# Fitting an antibody to peptidase inhibitor I78

How does an antibody grip a surface that mixes negative charge with oily side chains? This site, on peptidase inhibitor I78 from Erythrobacteraceae, sets an acidic helix beside aromatic and aliphatic residues and a proline-containing loop. Burying nonpolar groups is generally favorable, while stripping water from a carboxylate is costly unless a partner replaces it.

Target: MRIPILTSLALPLAACAGNAEPAETPADRMRQLTGGMCDADAVQNYLGRQANDEIGEEIVEKSGATILRWGPPYSNWTMDYRSNRVNVRYDAAMTITEITCG

Starting antibody Fv: VH: EVQLVESGGGLVQPGGSLRLSCAASGFTLSDYFMHWVRQAPGKGLEWVASINGYTGITSYADSVKGRFTISADTSKNTAYLQMNSLRAEDTAVYYCARGRQFLGTLDSDGGEDEYWGQGTLVTVSS VL: DIQMTQSPSSLSASVGDRVTITCRASQSVVYGLAWYQQKPGKAPKLLIYSDSNLQSGVPSRFSGSRSGTDFTLTISSLQPEDFATYYCQQQGLLRLGTFGQGTKVEIK

A model of the two together, with the target as the first chain:
């Protein structure tokens, strides 16, 4: 991409003014606008965390999904694919072991 | 055969207590989430409480928090609902239900497994 | 808690009719939505889980869908055994949401 990044960054010329809120990436804004295309790469930092309803809500928000499906150990999911769904598998200690989209 | 049999319902005065039992057979209770759901006469379904059969972690509806306690005895393969400080609005048929499998099997065929007991009636009346 | 509001509260229909029942959530439902059927004196029976998946043994005339916080159960061609009350419920891992207040489907 040529210098269209400079045009997208031109608005924060006041960056020399100091405090700015952390900016969302353009991909994050697009996920919000499109109503939830799941990006599992954005939530791999949740591997190893304890599964609960609050963590699941965070994973949905940060993955850009609109729905979460929990997967207990050794269970099978349905064969359907949903681009707006994040799948979160956990083990018997309720530790998150896998995060995928579909 | 998976079966859930509720018992312990009856007539009780306001402010009284009852303990409901849900005897499970055909499966190991500690492999599943277990739920209590109630239905007042002529009314809809209301979730009451849930327990993770393996970890013992519980969750409650706001309407019963502080008054009801769900528990499980894995040695008896039985879930319980201890109901204290009963009120007239607690009058209902109480169902136990086996929820999703916490410890999976190769034959997990619905994610949201669905076995319900027959229900036990609790009447809170003077 | 997330509130689930069903509409209509009741309806009359004939065998063969297409029936649509809706459920509106008061806020986002992130764990999927289930639909239950209940006949008088019986425990509820699960029809649909995770918005649109048919439970094993449920006829294909039942379908579910979501649009935002609006959820729909459709019976494509009503059969005599389908006259019942239908409930929606938000699901969770450790926490369950409330049921909708129910929709009674009666014979016209």

All structures and binding effects here come from computation, not measurement. Numbering runs sequentially along each chain. Antibody residues are marked VH or VL, and unmarked residues belong to the target. Each candidate is built on and compared with the baseline, the best design so far.

## The CDR3 loops and their neighbors

Q: Does a candidate with VH Phe102Tyr and Gly104Pro gain or lose affinity?

A: Neither; predicted affinity is about the same. The tyrosine keeps phenylalanine's packing against Tyr90, Ala92 and Met94 and adds a hydrogen bond to the Ala92 backbone. The proline settles against Pro73, Tyr74 and Ser75, but VH Thr55 leaves Met94. Gains and losses may cancel, and the baseline stays.

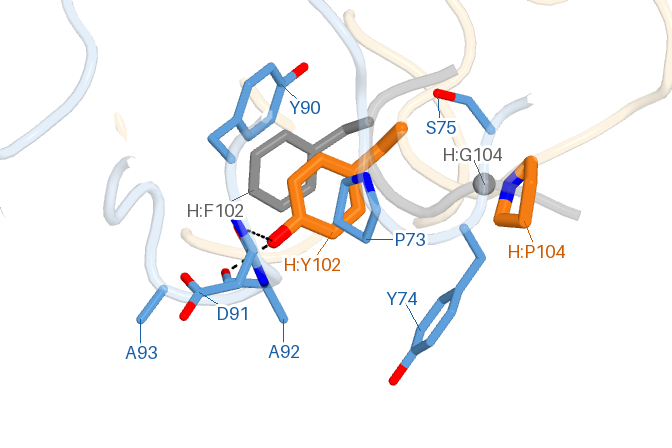
VH Phe102Tyr and Gly104Pro near Pro73, Tyr74, Tyr90 and Ala92, with old side chains gray, new ones orange and target residues blue. The close-ups each come from a single predicted structure, whose polar contacts are dashed; a bond that most other predictions lack is treated as absent in the text.

Q: With VL Tyr31Met and Leu93His, does the antibody hold on as well?

A: No, it is predicted to hold less well, and both are dropped. VL Tyr31 lies against the helix, Leu68 and Trp70, while VL Leu93 packs among Ala51, Trp70, Tyr90 and Met94. Polar histidine may suit that oily patch poorly, but the candidate cannot be placed reliably enough to tell.

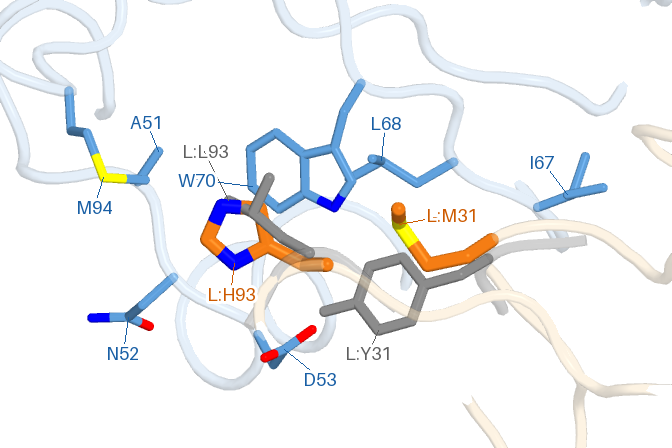
VL Leu93His and Tyr31Met, overlaid on the earlier pose, near Asp53, Leu68, Trp70 and Met94.

Q: Is VH Leu103Tyr with VL Leu94Ile positive, negative or null for affinity?

A: Positive, the prediction says, and this becomes the baseline. VH Tyr103 trades leucine's contact with Ala92 for Pro73 and Tyr74, good partners for an aromatic ring. VL Ile94 keeps the backbone hydrogen bond to Asp53 and adds packing against Asn52 and Met94. VH Ile57 also replaces VH Thr55 against Met94. Either substitution could be responsible.

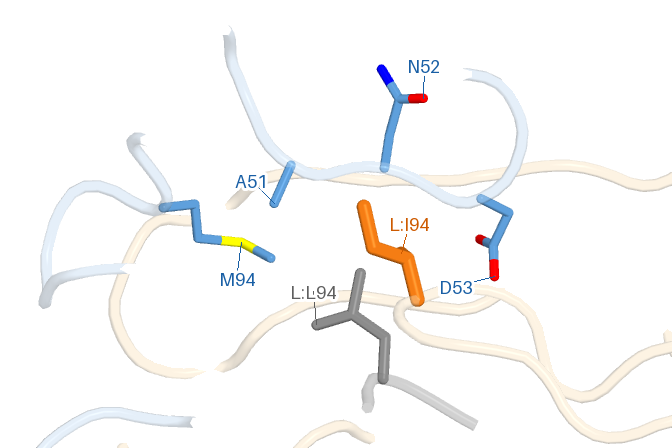
VL Leu94Ile beside Ala51, Asn52, Asp53 and Met94.

Q: How do VH Leu106Phe and VL Leu93Val change affinity?

A: They lower predicted affinity sharply and are discarded. No dependable pose emerges. VH Leu106 only grazes Asn76 in the baseline, whereas VL Leu93 is closely surrounded, so valine's shorter reach is a plausible but unproven cause.

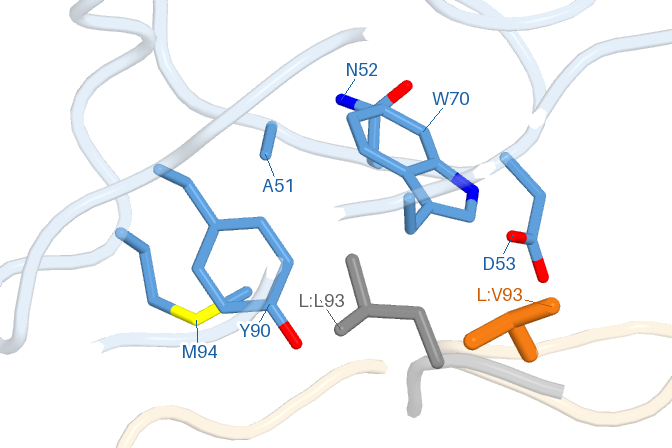
VL Leu93Val near Ala51, Trp70, Tyr90 and Met94.

Q: Does VH Thr55Ile with VL Gly92Met and Leu93Thr raise binding?

A: It doesn't; predicted binding falls, and the baseline stands. VH Ile55 reaches Met94 and VL Met92 meets Asp53. VL Thr93 hydrogen-bonds to Trp70 but gives up Ala51, Asn52, Tyr90 and Met94, and VH Ile57 and Phe102 lose contacts too. The new polar bond seems poor compensation for leucine's packing.

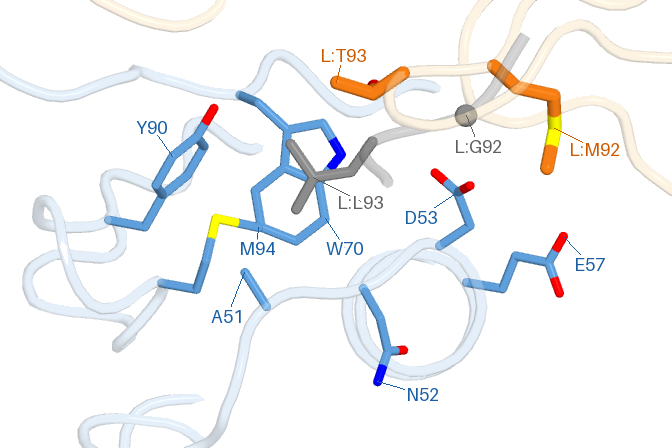
VL Leu93Thr and Gly92Met near Asp53, Trp70, Tyr90 and Met94.

## CDR-L1, the helix and the heavy-chain rim

Q: Do VH Thr105Ser and VL Val30Ile gain or lose affinity?

A: They lose it in the prediction and are set aside. Like valine, VL Ile30 rests against Glu57 and Val60 and pairs its backbone with Leu68. VH Ser105 remains peripheral. Elsewhere, VH Ile57 leaves Met94, VH Phe102 leaves Pro73 and VL Tyr31 leaves Gly56. The substituted residues' own contacts do not explain the decline.

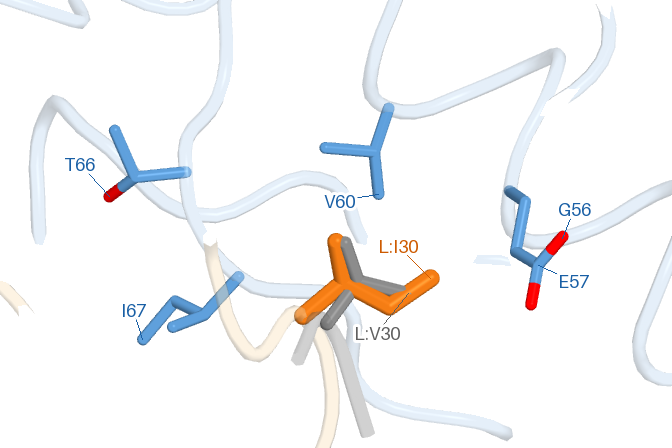
VL Val30Ile near Glu57, Val60 and Ile67.

Q: Is the grip as good with VH Thr105Ala, VH Asp107Thr and VL Tyr31Trp?

A: No, the modelled grip weakens, so none is kept. Both VH positions stay marginal. Tryptophan covers the same target residues as tyrosine, without its hydrogen bonds to the helix backbone. The pose shifts and VL Arg95 loses its salt bridge to Glu57, perhaps because the larger ring needs more room.

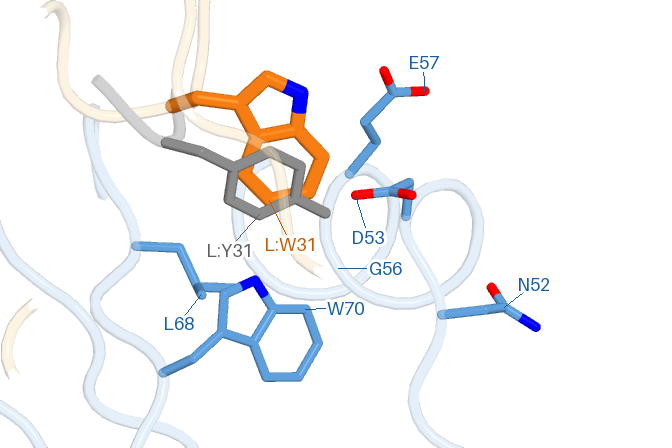
VL Tyr31Trp near Asp53, Glu57, Leu68 and Trp70.

Q: How do VH Asn52Val, VH Ser108Asp and VL Val30Ile rate for affinity?

A: Positive by computation, and all three enter the baseline. VH Val52 packs against Met94, which asparagine only brushed, and VH Tyr54 gains Ala92. VH Asp108 hardly reaches Thr78, and VL Ile30 keeps valine's contacts. A nonpolar partner for methionine is an appealing explanation, though it is not tested alone.

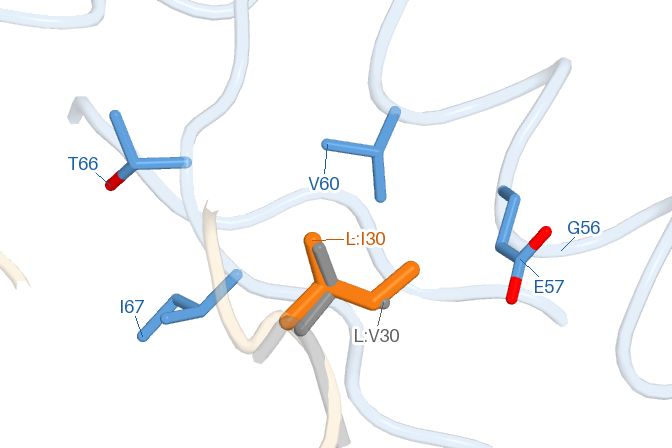
VL Val30Ile beside Gly56, Glu57 and Val60.

## The Met94 patch and the acidic edge

Q: What do VH Phe102Lys, VH Thr105Phe and VL Arg95Lys do to affinity?

A: They lower the computed affinity and are not retained. VH Lys102 finds no stable contact where phenylalanine touched Pro73, Tyr90, Ala92 and Met94, and VH Phe105 merely skims Tyr74. VL Lys95 keeps its charge but loses the salt bridges to Glu54 and Glu57. Lost ring packing and lost ion pairs probably both matter.

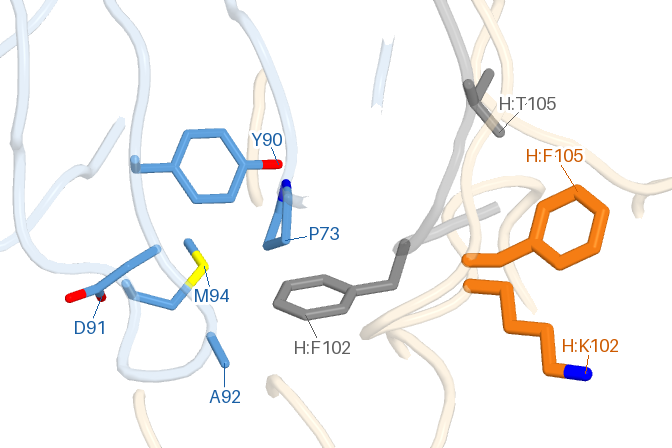
VH Phe102Lys and Thr105Phe, shown with Pro73, Tyr90, Ala92 and Met94.

Q: Does VH Leu106Pro with VL Ile30Pro and Ile94Thr strengthen binding?

A: It doesn't; predicted binding drops steeply, and the baseline remains. VL Pro30 loses Glu57, and VL Thr94 gives up Met94 while adding a hydrogen bond to Asp53. VH Pro106 gains Asn76, but VH Gly104 loses its backbone bond to Pro73. The prolines may constrain both loops unfavorably.

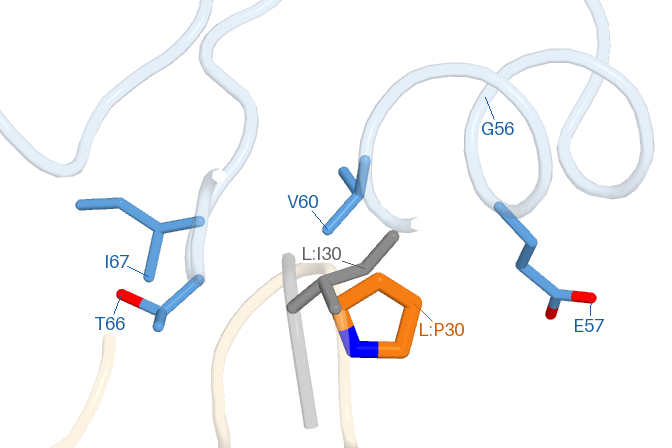
VL Ile30Pro near Glu57, Val60 and Ile67.

Q: Is affinity gained or lost with VH Phe102Thr and VL Ile94Val?

A: Lost, according to the prediction, so both are dropped. VH Thr102 has only glancing contacts in place of the ring's broad packing. VL Val94 keeps its backbone bond but loses Asn52 and Met94. Both side chains appear too short, even though VH Phe33 now reaches Met94.

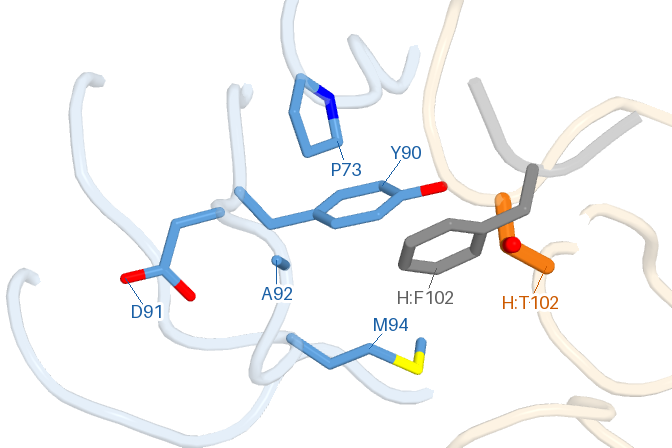
VH Phe102Thr near Pro73, Tyr90, Ala92 and Met94.

Q: Does a candidate with VH Thr105Gln, VH Asp107Met and VL Ile94Phe hold on as well?

A: No, its predicted hold is weaker, and it is set aside. VH Gln105 stays peripheral, while VH Met107 exchanges contact with Arg69 for backbone bonds to Asn76 and Thr78. VL Phe94 loses Asn52 and Met94, and neighboring VL Arg95 loses its Glu54 salt bridge. The ring may fit poorly where isoleucine sat.

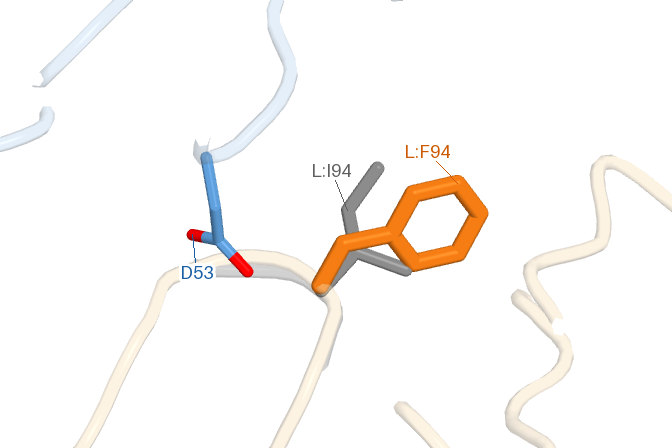
VL Ile94Phe beside Asp53, with the old antibody overlaid on the new pose.

Q: Are VH Leu106Asp and VL Arg95Glu positive, negative or null?

A: Negative for predicted affinity, and neither is kept. VH Asp106, like leucine, only grazes Asn76. VL Glu95 forfeits the salt bridges to Glu54 and Glu57 and puts negative charge beside Asp53. Repulsion is the likely problem, although the backbone bond to Asp53 survives.

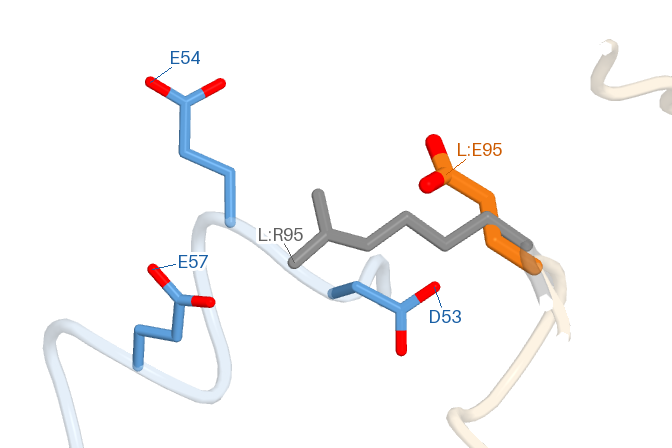
VL Arg95Glu near Asp53, Glu54 and Glu57.

## The flanks of Trp70

Q: How does affinity respond to VH Arg100Tyr and VL Gly92His?

A: It is predicted to fall greatly, leaving the baseline unchanged. Arginine and tyrosine alike make little contact with Pro72. VL His92 presses against Asp53 where glycine left space, and the pose moves. Crowding is possible, but these contacts do not explain so large a loss.

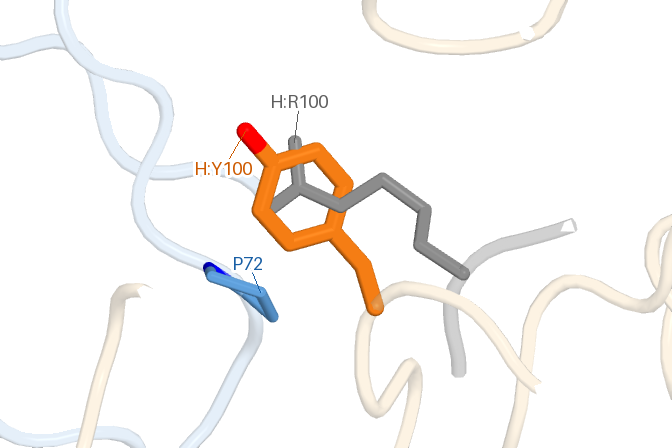
VH Arg100Tyr beside Pro72.

Q: Do VL Ile30Val and Ile94Leu raise binding?

A: They don't; restoring these starting residues lowers predicted binding, so the isoleucines stay. Both positions keep the same target partners, which leaves the result unexplained. Finer differences in shape may favor isoleucine at one or both.

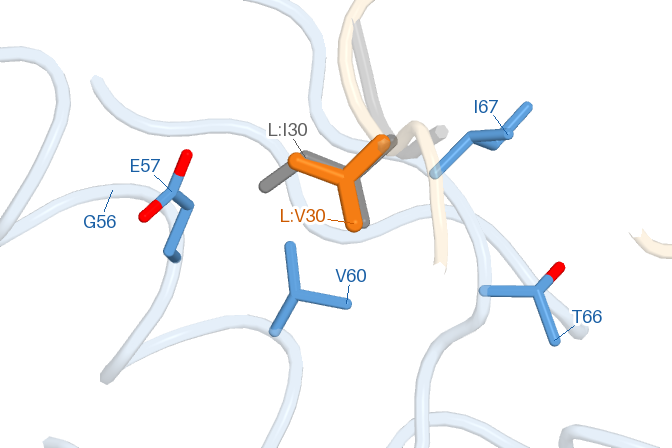
VL Ile30Val near Glu57, Val60 and Ile67.

Q: Does VH Thr105Ser with VL Tyr31Leu gain or lose affinity?

A: It gains predicted affinity and becomes the baseline. VL Leu31 keeps Leu68 and Trp70 while giving up tyrosine's packing and hydrogen bonds along the helix. VH Ser105 stays marginal and VH Thr55 gains Ala93, but VH Phe102 loses Tyr90 and VL Arg95 loses Glu54. The contacts do not account for the gain, though a compact nonpolar side chain may sit more easily against Leu68 and Trp70.

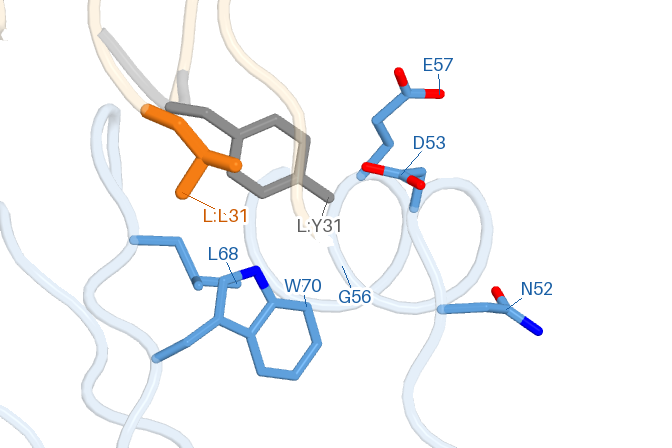
VL Tyr31Leu near Asp53, Glu57, Leu68 and Trp70.

## The whole interface

That last candidate is the best overall, with a confidently modelled interface and far better predicted binding than the start. It carries VH Asn52Val, Leu103Tyr, Thr105Ser and Ser108Asp, plus VL Val30Ile, Tyr31Leu and Leu94Ile.

Final design: VH: EVQLVESGGGLVQPGGSLRLSCAASGFTLSDYFMHWVRQAPGKGLEWVASIVGYTGITSYADSVKGRFTISADTSKNTAYLQMNSLRAEDTAVYYCARGRQFYGSLDDDGGEDEYWGQGTLVTVSS VL: DIQMTQSPSSLSASVGDRVTITCRASQSVILGLAWYQQKPGKAPKLLIYSDSNLQSGVPSRFSGSRSGTDFTLTISSLQPEDFATYYCQQQGLIRLGTFGQGTKVEIK

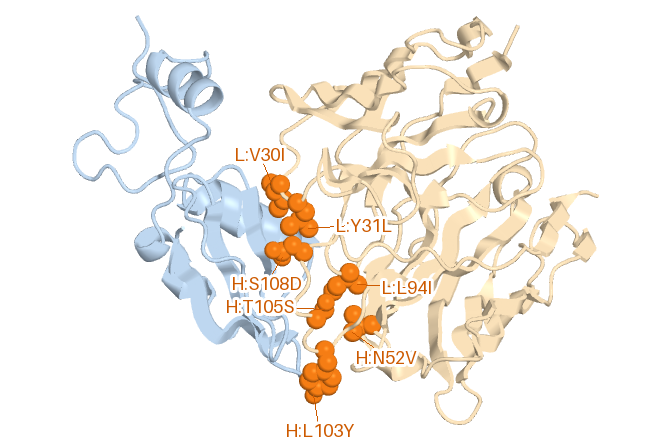
The final complex, with the target pale blue, the antibody pale orange and side chains that differ from the start as orange spheres.

Since substitutions always come in groups, the preferences at single positions are inferred. The predictions favor nonpolar cover around the target's Trp70, Tyr90 and Met94: leucine at VL 93, isoleucine at VL 94, an aromatic ring at VH 102, and aliphatic support from VH Val52 and Ile57. They also favor VH Tyr103 against Pro73 and Tyr74, VL Ile30 against Val60, and VL Leu31 against Leu68 and Trp70.

On the polar side, they favor arginine at VL 95, which pairs with Asp53 and Glu57 in the final model. The best design also keeps backbone hydrogen bonds from VL 93–95 to Asp53, VL 30 to Leu68 and VH Gly104 to Pro73. The predictions argue against short or polar replacements at VL 93 and 94, losing the ring at VH 102, adding bulk at VL Gly92, and placing negative charge against the acidic helix.